A site made mostly of nonpolar helical surface poses a particular chemical problem. It offers few charges or polar groups to steer a partner, so a binder must find one well-defined fit among many similar greasy surfaces. The target here, transmembrane protein 256 from jawed vertebrates, presents such a site, and the binder is a 63-residue miniprotein of three helices.

Target sequence: MAAVVFRRVAGLSGALAVGLGAYGAHGFRRSDRDEYLKELFETANKYHFLHSLALLGVPHCRKPLLAGSLLTSGMVMFCGALYYQAVTGDPVFTRAAPFGGTMLIVGWAAMAL

Starting binder: LSEEDKREFKEEIEDFLNNPEVEKLLDAVEEFYAEEFGPEAGEEFRRNREEFFSFLREVKKAL

Structure prediction before any mutation:
């Protein structure tokens, strides 16, 4: 069950990451937004891609439910906070990004061990 | 989640929480943060780590 779920999540998330990357490179970079916000979007997109790919590996680890849940949830929290600030300029959720980043680190630990 | 999935998830959490290699790995990450970004970054990582482990214990109880 975990293999199918995380493969589907990885595929959908990866497709979204490609679309958002195209928007970031073509549409968002052309906008009048602050250079800092453009860099935030790119960072969010990079992590979004990397962790979408990581989810493909989840079915092969010893703790697929834990690792997959942590990587997915951490990705949503970390990347979501950064995307939100980049698009809106409002940093309200970015205070939670360090916790999301910790969740990703713990998720990689669950994948490894 | 099926009852089988809940049991598997609970076992994964329990194994993770009781694995001394997890603590060694996360201690190394904390030290890296403190050395590269200053002691406040290491303290923030440790604090978030402790909150996360507490959350995992609550998730385990609910399963």
């Amino acid at each position: 069950m975990a293999a199918v779920v995380f493969r589907r999540v990885a595929g959908l998330s990866g497709a979204l990451a490609v679309g958002l990357g195209a928007y970031g490179a073509h549409g968002f970079r052309r906008s009048d937004r602050d250079e800092y916000l453009k860099e935030l979007f790119e960072t969010a997109n990079k992590y979004h891609f990397l962790h979408s790919l990581a989810l493909l590996g989840v079915p092969h680890c010893r703790k697929p439910l834990l690792a997959g849940s942590l990587l997915t949830s951490g990705m949503v929290m970390f990347c979501g906070a950064l995307y939100y600030q980049a698009v809106t300029g409002d940093p309200v959720f970015t205070r939670a990004a360090p916790f999301g980043g910790t969740m990703l680190i713990v998720g990689w630990a669950a994948m490894a061990l | 989640l099926s009852e089988e999935d809940k049991r598997e998830f609970k076992e994964e959490i329990e194994d993770f929480l009781n694995n001394p290699e997890v603590e060694k790995l996360l201690d190394a990450v904390e030290e890296f943060y403190a050395e590269e970004f200053g002691p406040e970054a290491g303290e923030e990582f440790r604090r978030n780590r402790e909150e996360f482990f507490s959350f995992l214990r609550e998730v385990k109880k609910a399963l």

All structures and changes in binding described here come from computer prediction, and none was measured in the laboratory. Each variant is made from, and compared with, the best design so far, called the template. Mutations are always in the binder.

## Variant 1: Lys24 to Arg

Lys24, in helix 2, has no stable contact with the target. The predicted effect of mutating it to Arg is neutral for binding. Arginine keeps the positive charge and likewise finds no partner, so the template is unchanged.

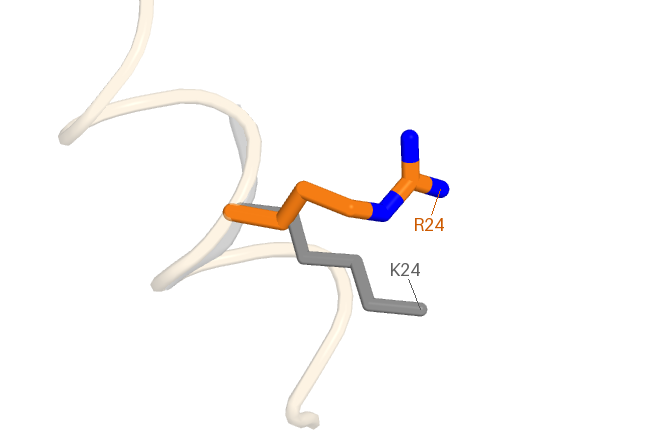
Lys24 to Arg, with the old side chain in gray and the new in orange; target residues, blue in these close-ups, are too distant to appear. The close-ups each come from a single predicted structure, whose polar contacts are dashed; some don't hold up in repeat predictions, and the text doesn't count them.

## Variant 2: Glu44 to Met

Glu44, in helix 3, rests against the target's Pro98. Mutation to Met leaves the modelled complex about as stable as before. Methionine keeps the contact, which suggests that the proline needs only a stretch of aliphatic chain, with or without a charge.

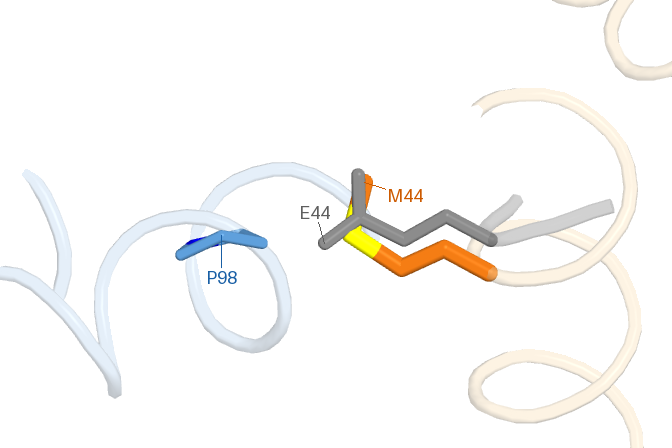
Glu44 to Met, beside the target's Pro98.

## Variant 3: Glu12 to His

Glu12, in helix 1, lies against the target's Lys63 and Leu65 and hydrogen-bonds to the backbone of Leu65 and Leu66. With His here, predicted affinity drops sharply, and no reliable binding mode emerges. Those target leucines sit at the start of a helix, where backbone NH groups lack partners. A carboxylate can cap such groups, whereas a shorter, mostly neutral imidazole probably cannot do so as well.

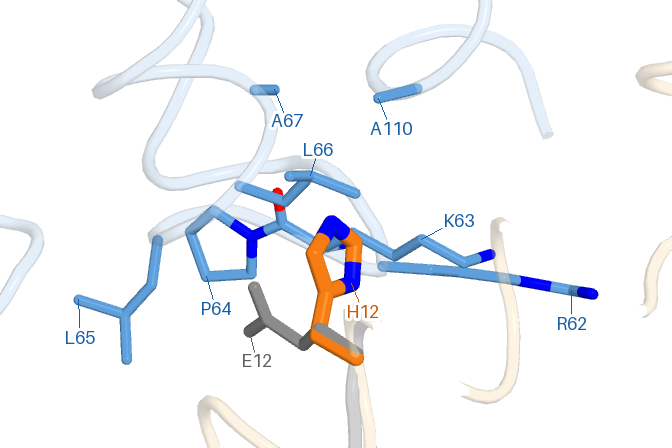
Glu12 to His, overlaid on the template's pose, near target residues including Lys63, Pro64, Leu65 and Leu66.

## Variant 4: Glu12 to Tyr, Val22 to Ala, Phe45 to Ile

Besides the backbone-bonding Glu12, this variant changes Val22 in helix 2, which touches the target's Leu113, and Phe45 in helix 3, which covers its Thr102 and Ile105. The binder is expected to bind far less avidly than the template, and it cannot be placed with confidence. Loss of the carboxylate is a plausible cause, but the two smaller hydrophobic side chains may contribute.

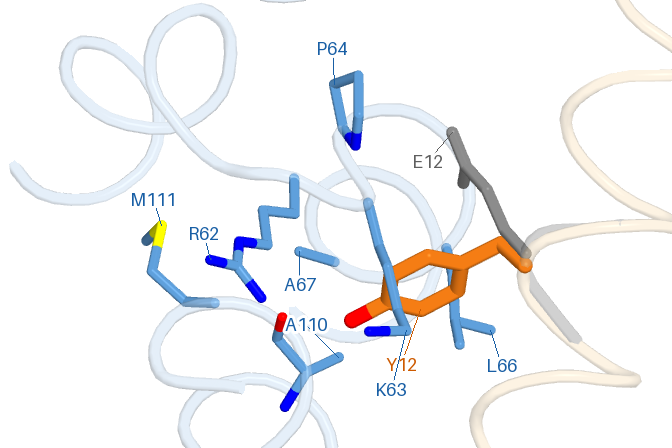
Glu12 to Tyr, overlaid on the template's pose, near target residues including Lys63, Pro64, Leu66 and Ala110.

## Variant 5: Glu12 to Tyr, Asn19 to Leu

The same mutation of Glu12 is paired with one at Asn19, a loop residue that grazes the target's Leu113. Per the model, the pair probably impairs recognition severely. Again there is no dependable pose. Suspicion falls on the shared tyrosine, which is bulky and uncharged, although Leu19 is not tested alone.

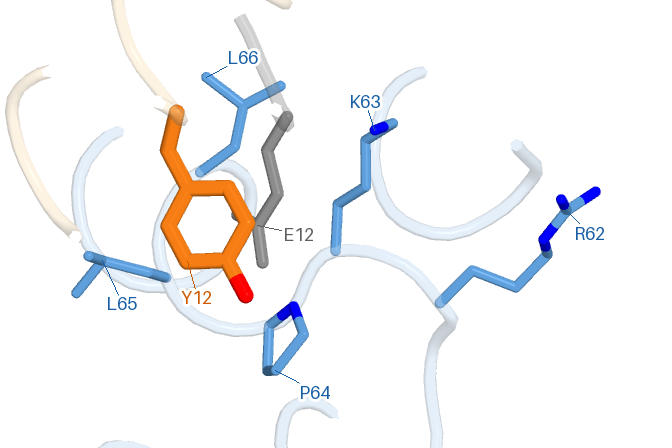
Glu12 to Tyr, beside the target's Arg62 through Leu66.

## Variant 6: Glu12 to Ser, Phe45 to Leu

Here a small hydroxyl side chain replaces Glu12 at the target's backbone, and leucine replaces the ring lying over the target's Thr102 and Ile105. The computed effect is strongly unfavorable for binding, with the binder's placement left uncertain. Serine is probably too short to make the glutamate's hydrogen bonds. Leu45 may share the blame, but every variant lacking Glu12 fares this way, and the template keeps it.

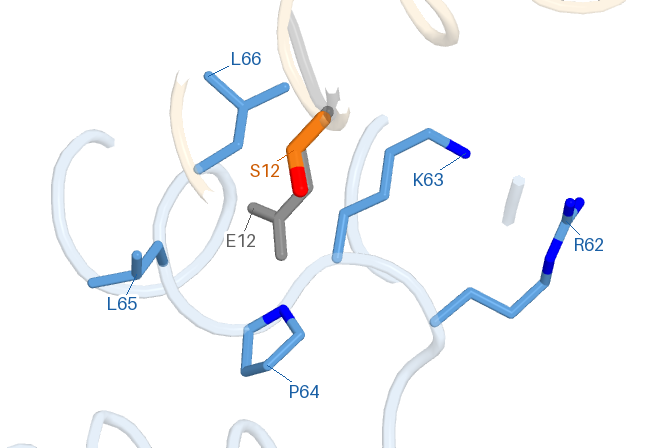
Glu12 to Ser, beside the target's Arg62 through Leu66.

## Variant 7: Asn19 to Asp

Asn19 makes only glancing contact with the target's Leu113. Mutation to Asp leaves the predicted stability of the complex essentially unchanged. The contact stays marginal, and the added charge apparently matters little at this edge of the site.

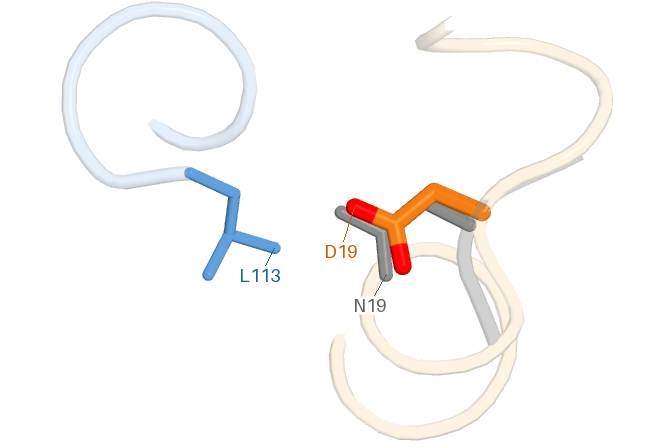
Asn19 to Asp, near the target's Leu113.

## Variant 8: Glu8 to Gln, Glu21 to Arg

Glu8, in helix 1, brushes the target's Leu65, while Glu21, in helix 2, packs against its Leu113. Predicted affinity for the double variant goes up, and it becomes the template. Gln8 now settles against Leu65, and Arg21 keeps the contact with Leu113. Removing two negative charges from beside nonpolar residues may help, but the contributions cannot be separated.

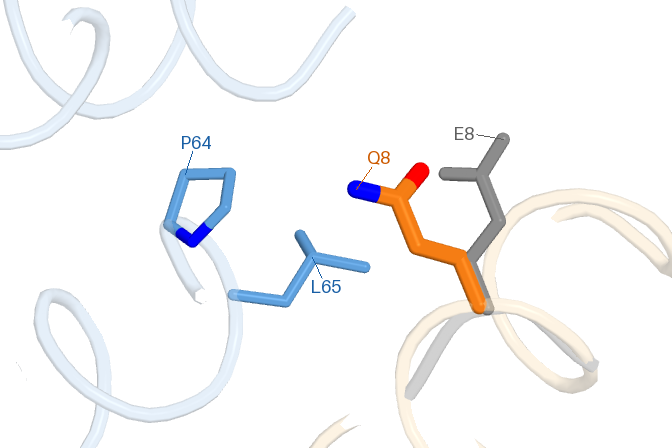
Glu8 to Gln, beside the target's Pro64 and Leu65.

## Variant 9: Phe52 to Leu

Phe52, in helix 3, sits among the target's Leu70, Phe99, Met103 and Val106. The binder with Leu here is predicted to bind much more avidly than the template, and replaces it. Leucine keeps all these partners, and the binder's Leu56 gains a contact with the target's Leu66. The smaller, more adaptable side chain probably lets helix 3 seat more closely than the rigid ring allows.

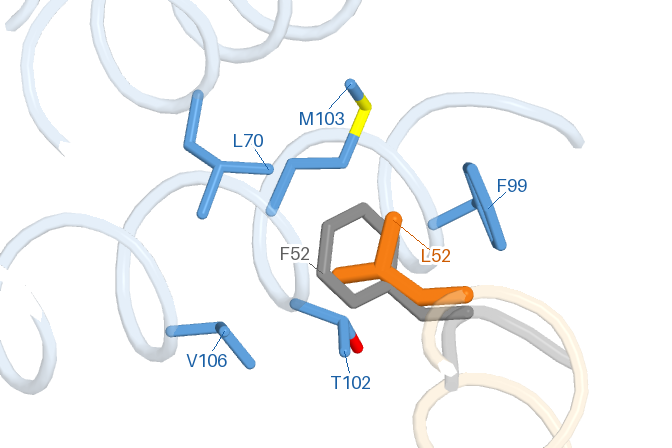
Phe52 to Leu, among the target's Leu70, Phe99, Thr102, Met103 and Val106.

## Variant 10: Leu1 to Met, Lys6 to Arg, Glu43 to Ala

These binder residues lie at the N-terminus, in helix 1 and in helix 3, respectively, and none steadily touches the target. According to the model, the mutations together probably enhance recognition, and all three enter the template. The new residues make no steady contact either, so the interface offers no explanation for the gain.

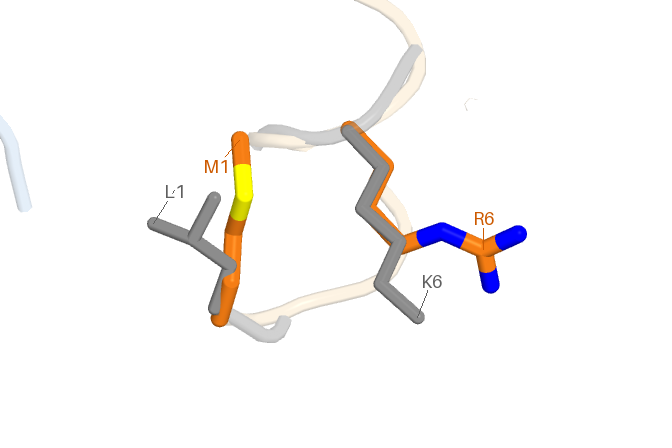
Leu1 to Met and Lys6 to Arg, with no target residue close enough to be drawn.

## Variant 11: Glu44 to Trp

Glu44 still rests on the target's Pro98. The predicted effect of mutation to Trp is unfavorable for binding, and the template stands. Tryptophan also touches the proline, so lost contact is not the cause. Since methionine is tolerated, the bulk and rigidity of the indole may be the difficulty.

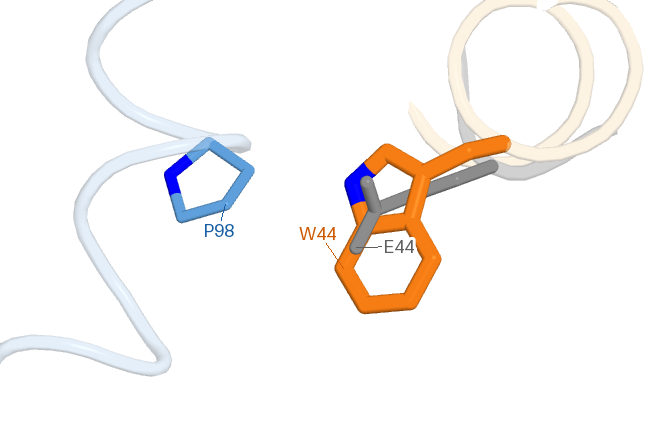
Glu44 to Trp, beside the target's Pro98.

## Variant 12: Val22 to Trp

Val22 packs against the target's Leu113. Mutation to Trp destabilizes the modelled complex and is not retained. The tryptophan only skims Leu113, while new contacts appear elsewhere: the binder's Glu12, Leu52 and Phe53 reach the target's Pro64, Thr102 and Val106, respectively. The large ring seems to shift the binder into a poorer fit despite these additions.

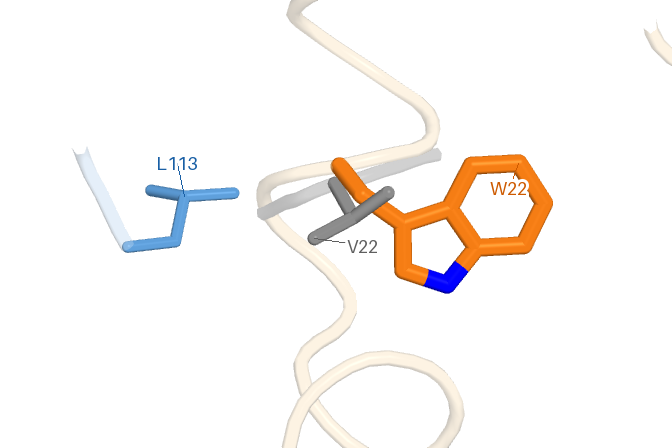
Val22 to Trp, near the target's Leu113.

## Variant 13: Ile13 to Tyr, Glu44 to Gly

Ile13, in helix 1, lightly touches the target's Leu66, and Glu44 meets its Pro98. Predicted affinity for this variant falls steeply, so the template is kept. Tyr13 packs on Leu66 and the binder's Phe53 reaches the target's Val106, but the binder's Phe9 and Leu56 both lose Leu66, and Gly44 loses Pro98. The tyrosine may crowd out its neighbors, and glycine may weaken helix 3; either could account for the loss.

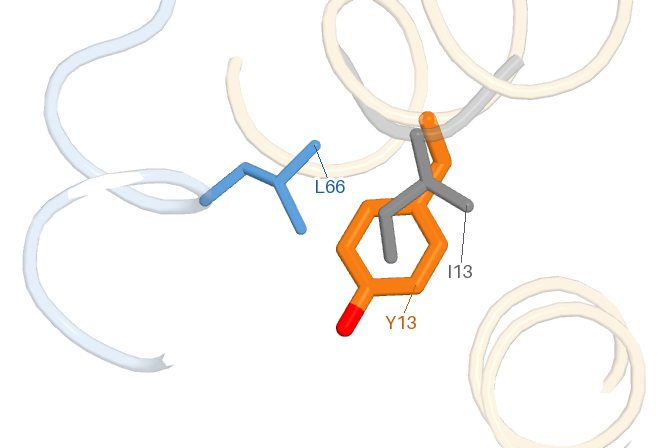
Ile13 to Tyr, beside the target's Leu66.

## Variant 14: Glu44 to Gln, Glu51 to Arg

Both glutamates are in helix 3, with Glu44 against the target's Pro98 and Glu51 at the fringe of its Phe99. The variant is expected to bind about as avidly as the template. Both contacts persist as they were, suggesting that neither position depends on negative charge.

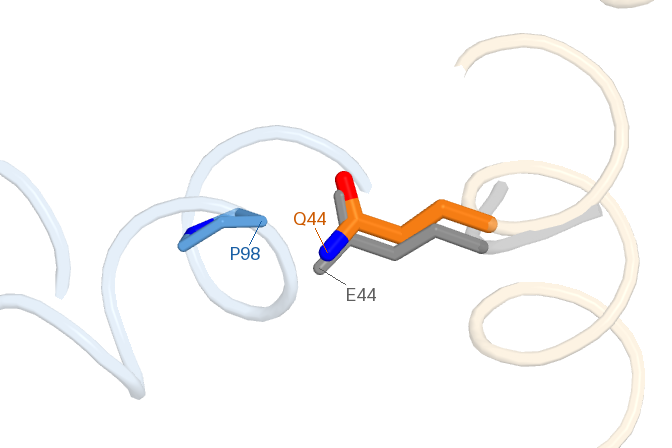
Glu44 to Gln, beside the target's Pro98.

## Variant 15: Ile13 to Val

Ile13 has only a slight contact with the target's Leu66. In the model, mutation to Val probably leaves recognition intact. Valine touches Leu66 just as lightly, so the deleted carbon appears to contribute little.

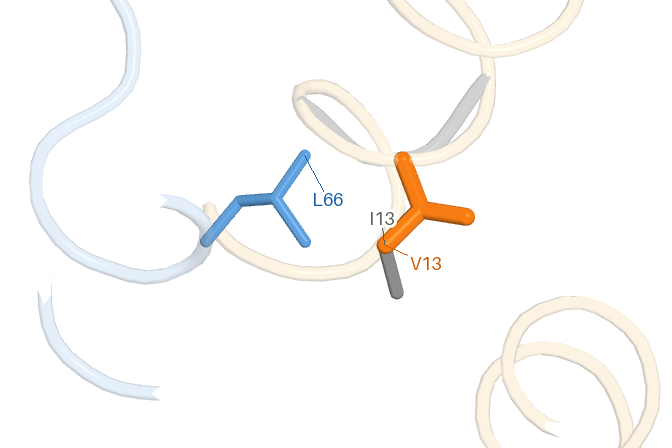
Ile13 to Val, near the target's Leu66.

## Variant 16: Gln8 to Leu, Val22 to Ala

Gln8 packs against the target's Leu65, and Val22 against its Leu113. The computed effect of the two mutations is neutral for binding. Both contacts loosen, so neither seems essential, unless opposing effects cancel. This also makes Ala22 an unlikely cause of the large loss in variant 4.

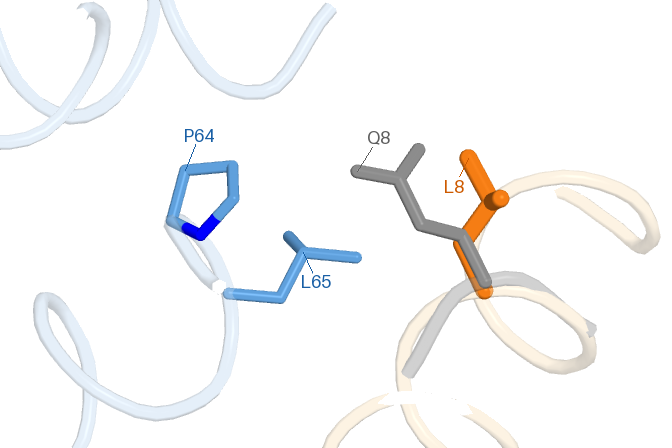
Gln8 to Leu, beside the target's Pro64 and Leu65.

## Variant 17: Asp5 to Asn

In the present template, Asp5 of helix 1 just reaches the target's Met1 and Leu65. Mutation to Asn leaves the predicted complex about equally stable. The same faint contacts remain, and the charge seems dispensable.

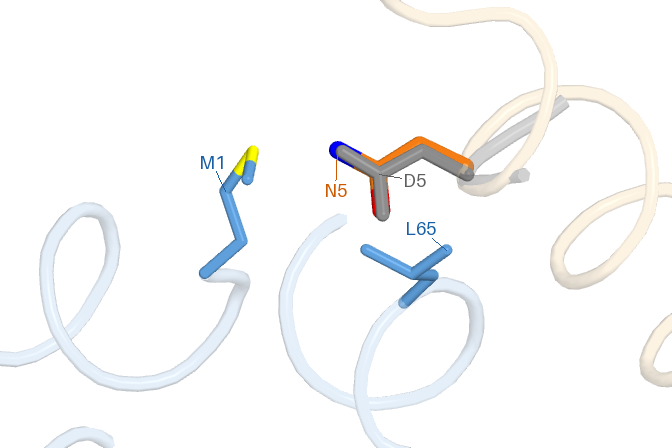
Asp5 to Asn, near the target's Met1 and Leu65.

## Variant 18: Glu51 to Val

Glu51 grazes the target's Phe99. Predicted affinity for the Val variant stays about the same, and the template is unchanged. Valine does pack against the ring, but the benefit may be small or offset by its low helix propensity.

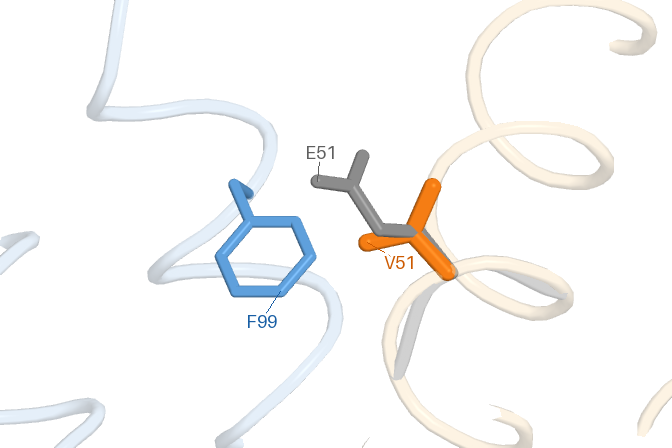
Glu51 to Val, beside the target's Phe99.

## The resulting binder

The best design is variant 10, which carries Leu1 to Met, Lys6 to Arg, Glu8 to Gln, Glu21 to Arg, Glu43 to Ala and Phe52 to Leu. It is predicted to bind far better than the starting binder, with a confidently modelled interface.

Final binder: MSEEDRRQFKEEIEDFLNNPRVEKLLDAVEEFYAEEFGPEAGAEFRRNREELFSFLREVKKAL

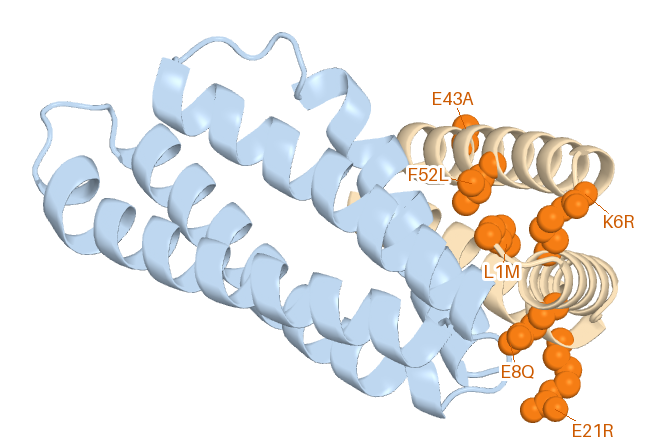
The final complex, with the target in pale blue, the binder in pale orange and the side chains that differ from the start as orange spheres.

## What the target asks of a binder

The predictions favor one precise polar anchor beside a well-fitted hydrophobic surface. The anchor is the binder's Glu12, hydrogen-bonded to the backbone of the target's Leu65 and Leu66. At binder position 52, leucine is much preferred to phenylalanine for the patch formed by the target's Leu70, Phe99, Met103 and Val106.

Other nonpolar binder residues complete the modelled interface, though none is tested alone. Phe9, Phe16 and Leu56 gather around the target's Leu66, with Phe16 extending to Val106, Ala109 and Ala110. Leu25, Leu26, Val29 and Phe45 line the target helix from Thr102 to Ala109.

At the binder's rim, the predictions favor Gln8 and Arg21 as a pair, a small side chain at position 22 and a flexible one such as Glu, Gln or Met at position 44, while positions 5, 19, 24 and 51 tolerate the changes tried. They argue against replacing Glu12, placing tryptophan at 22 or 44, and combining Tyr13 with Gly44. On this target, added bulk or an extra contact does not by itself improve predicted binding.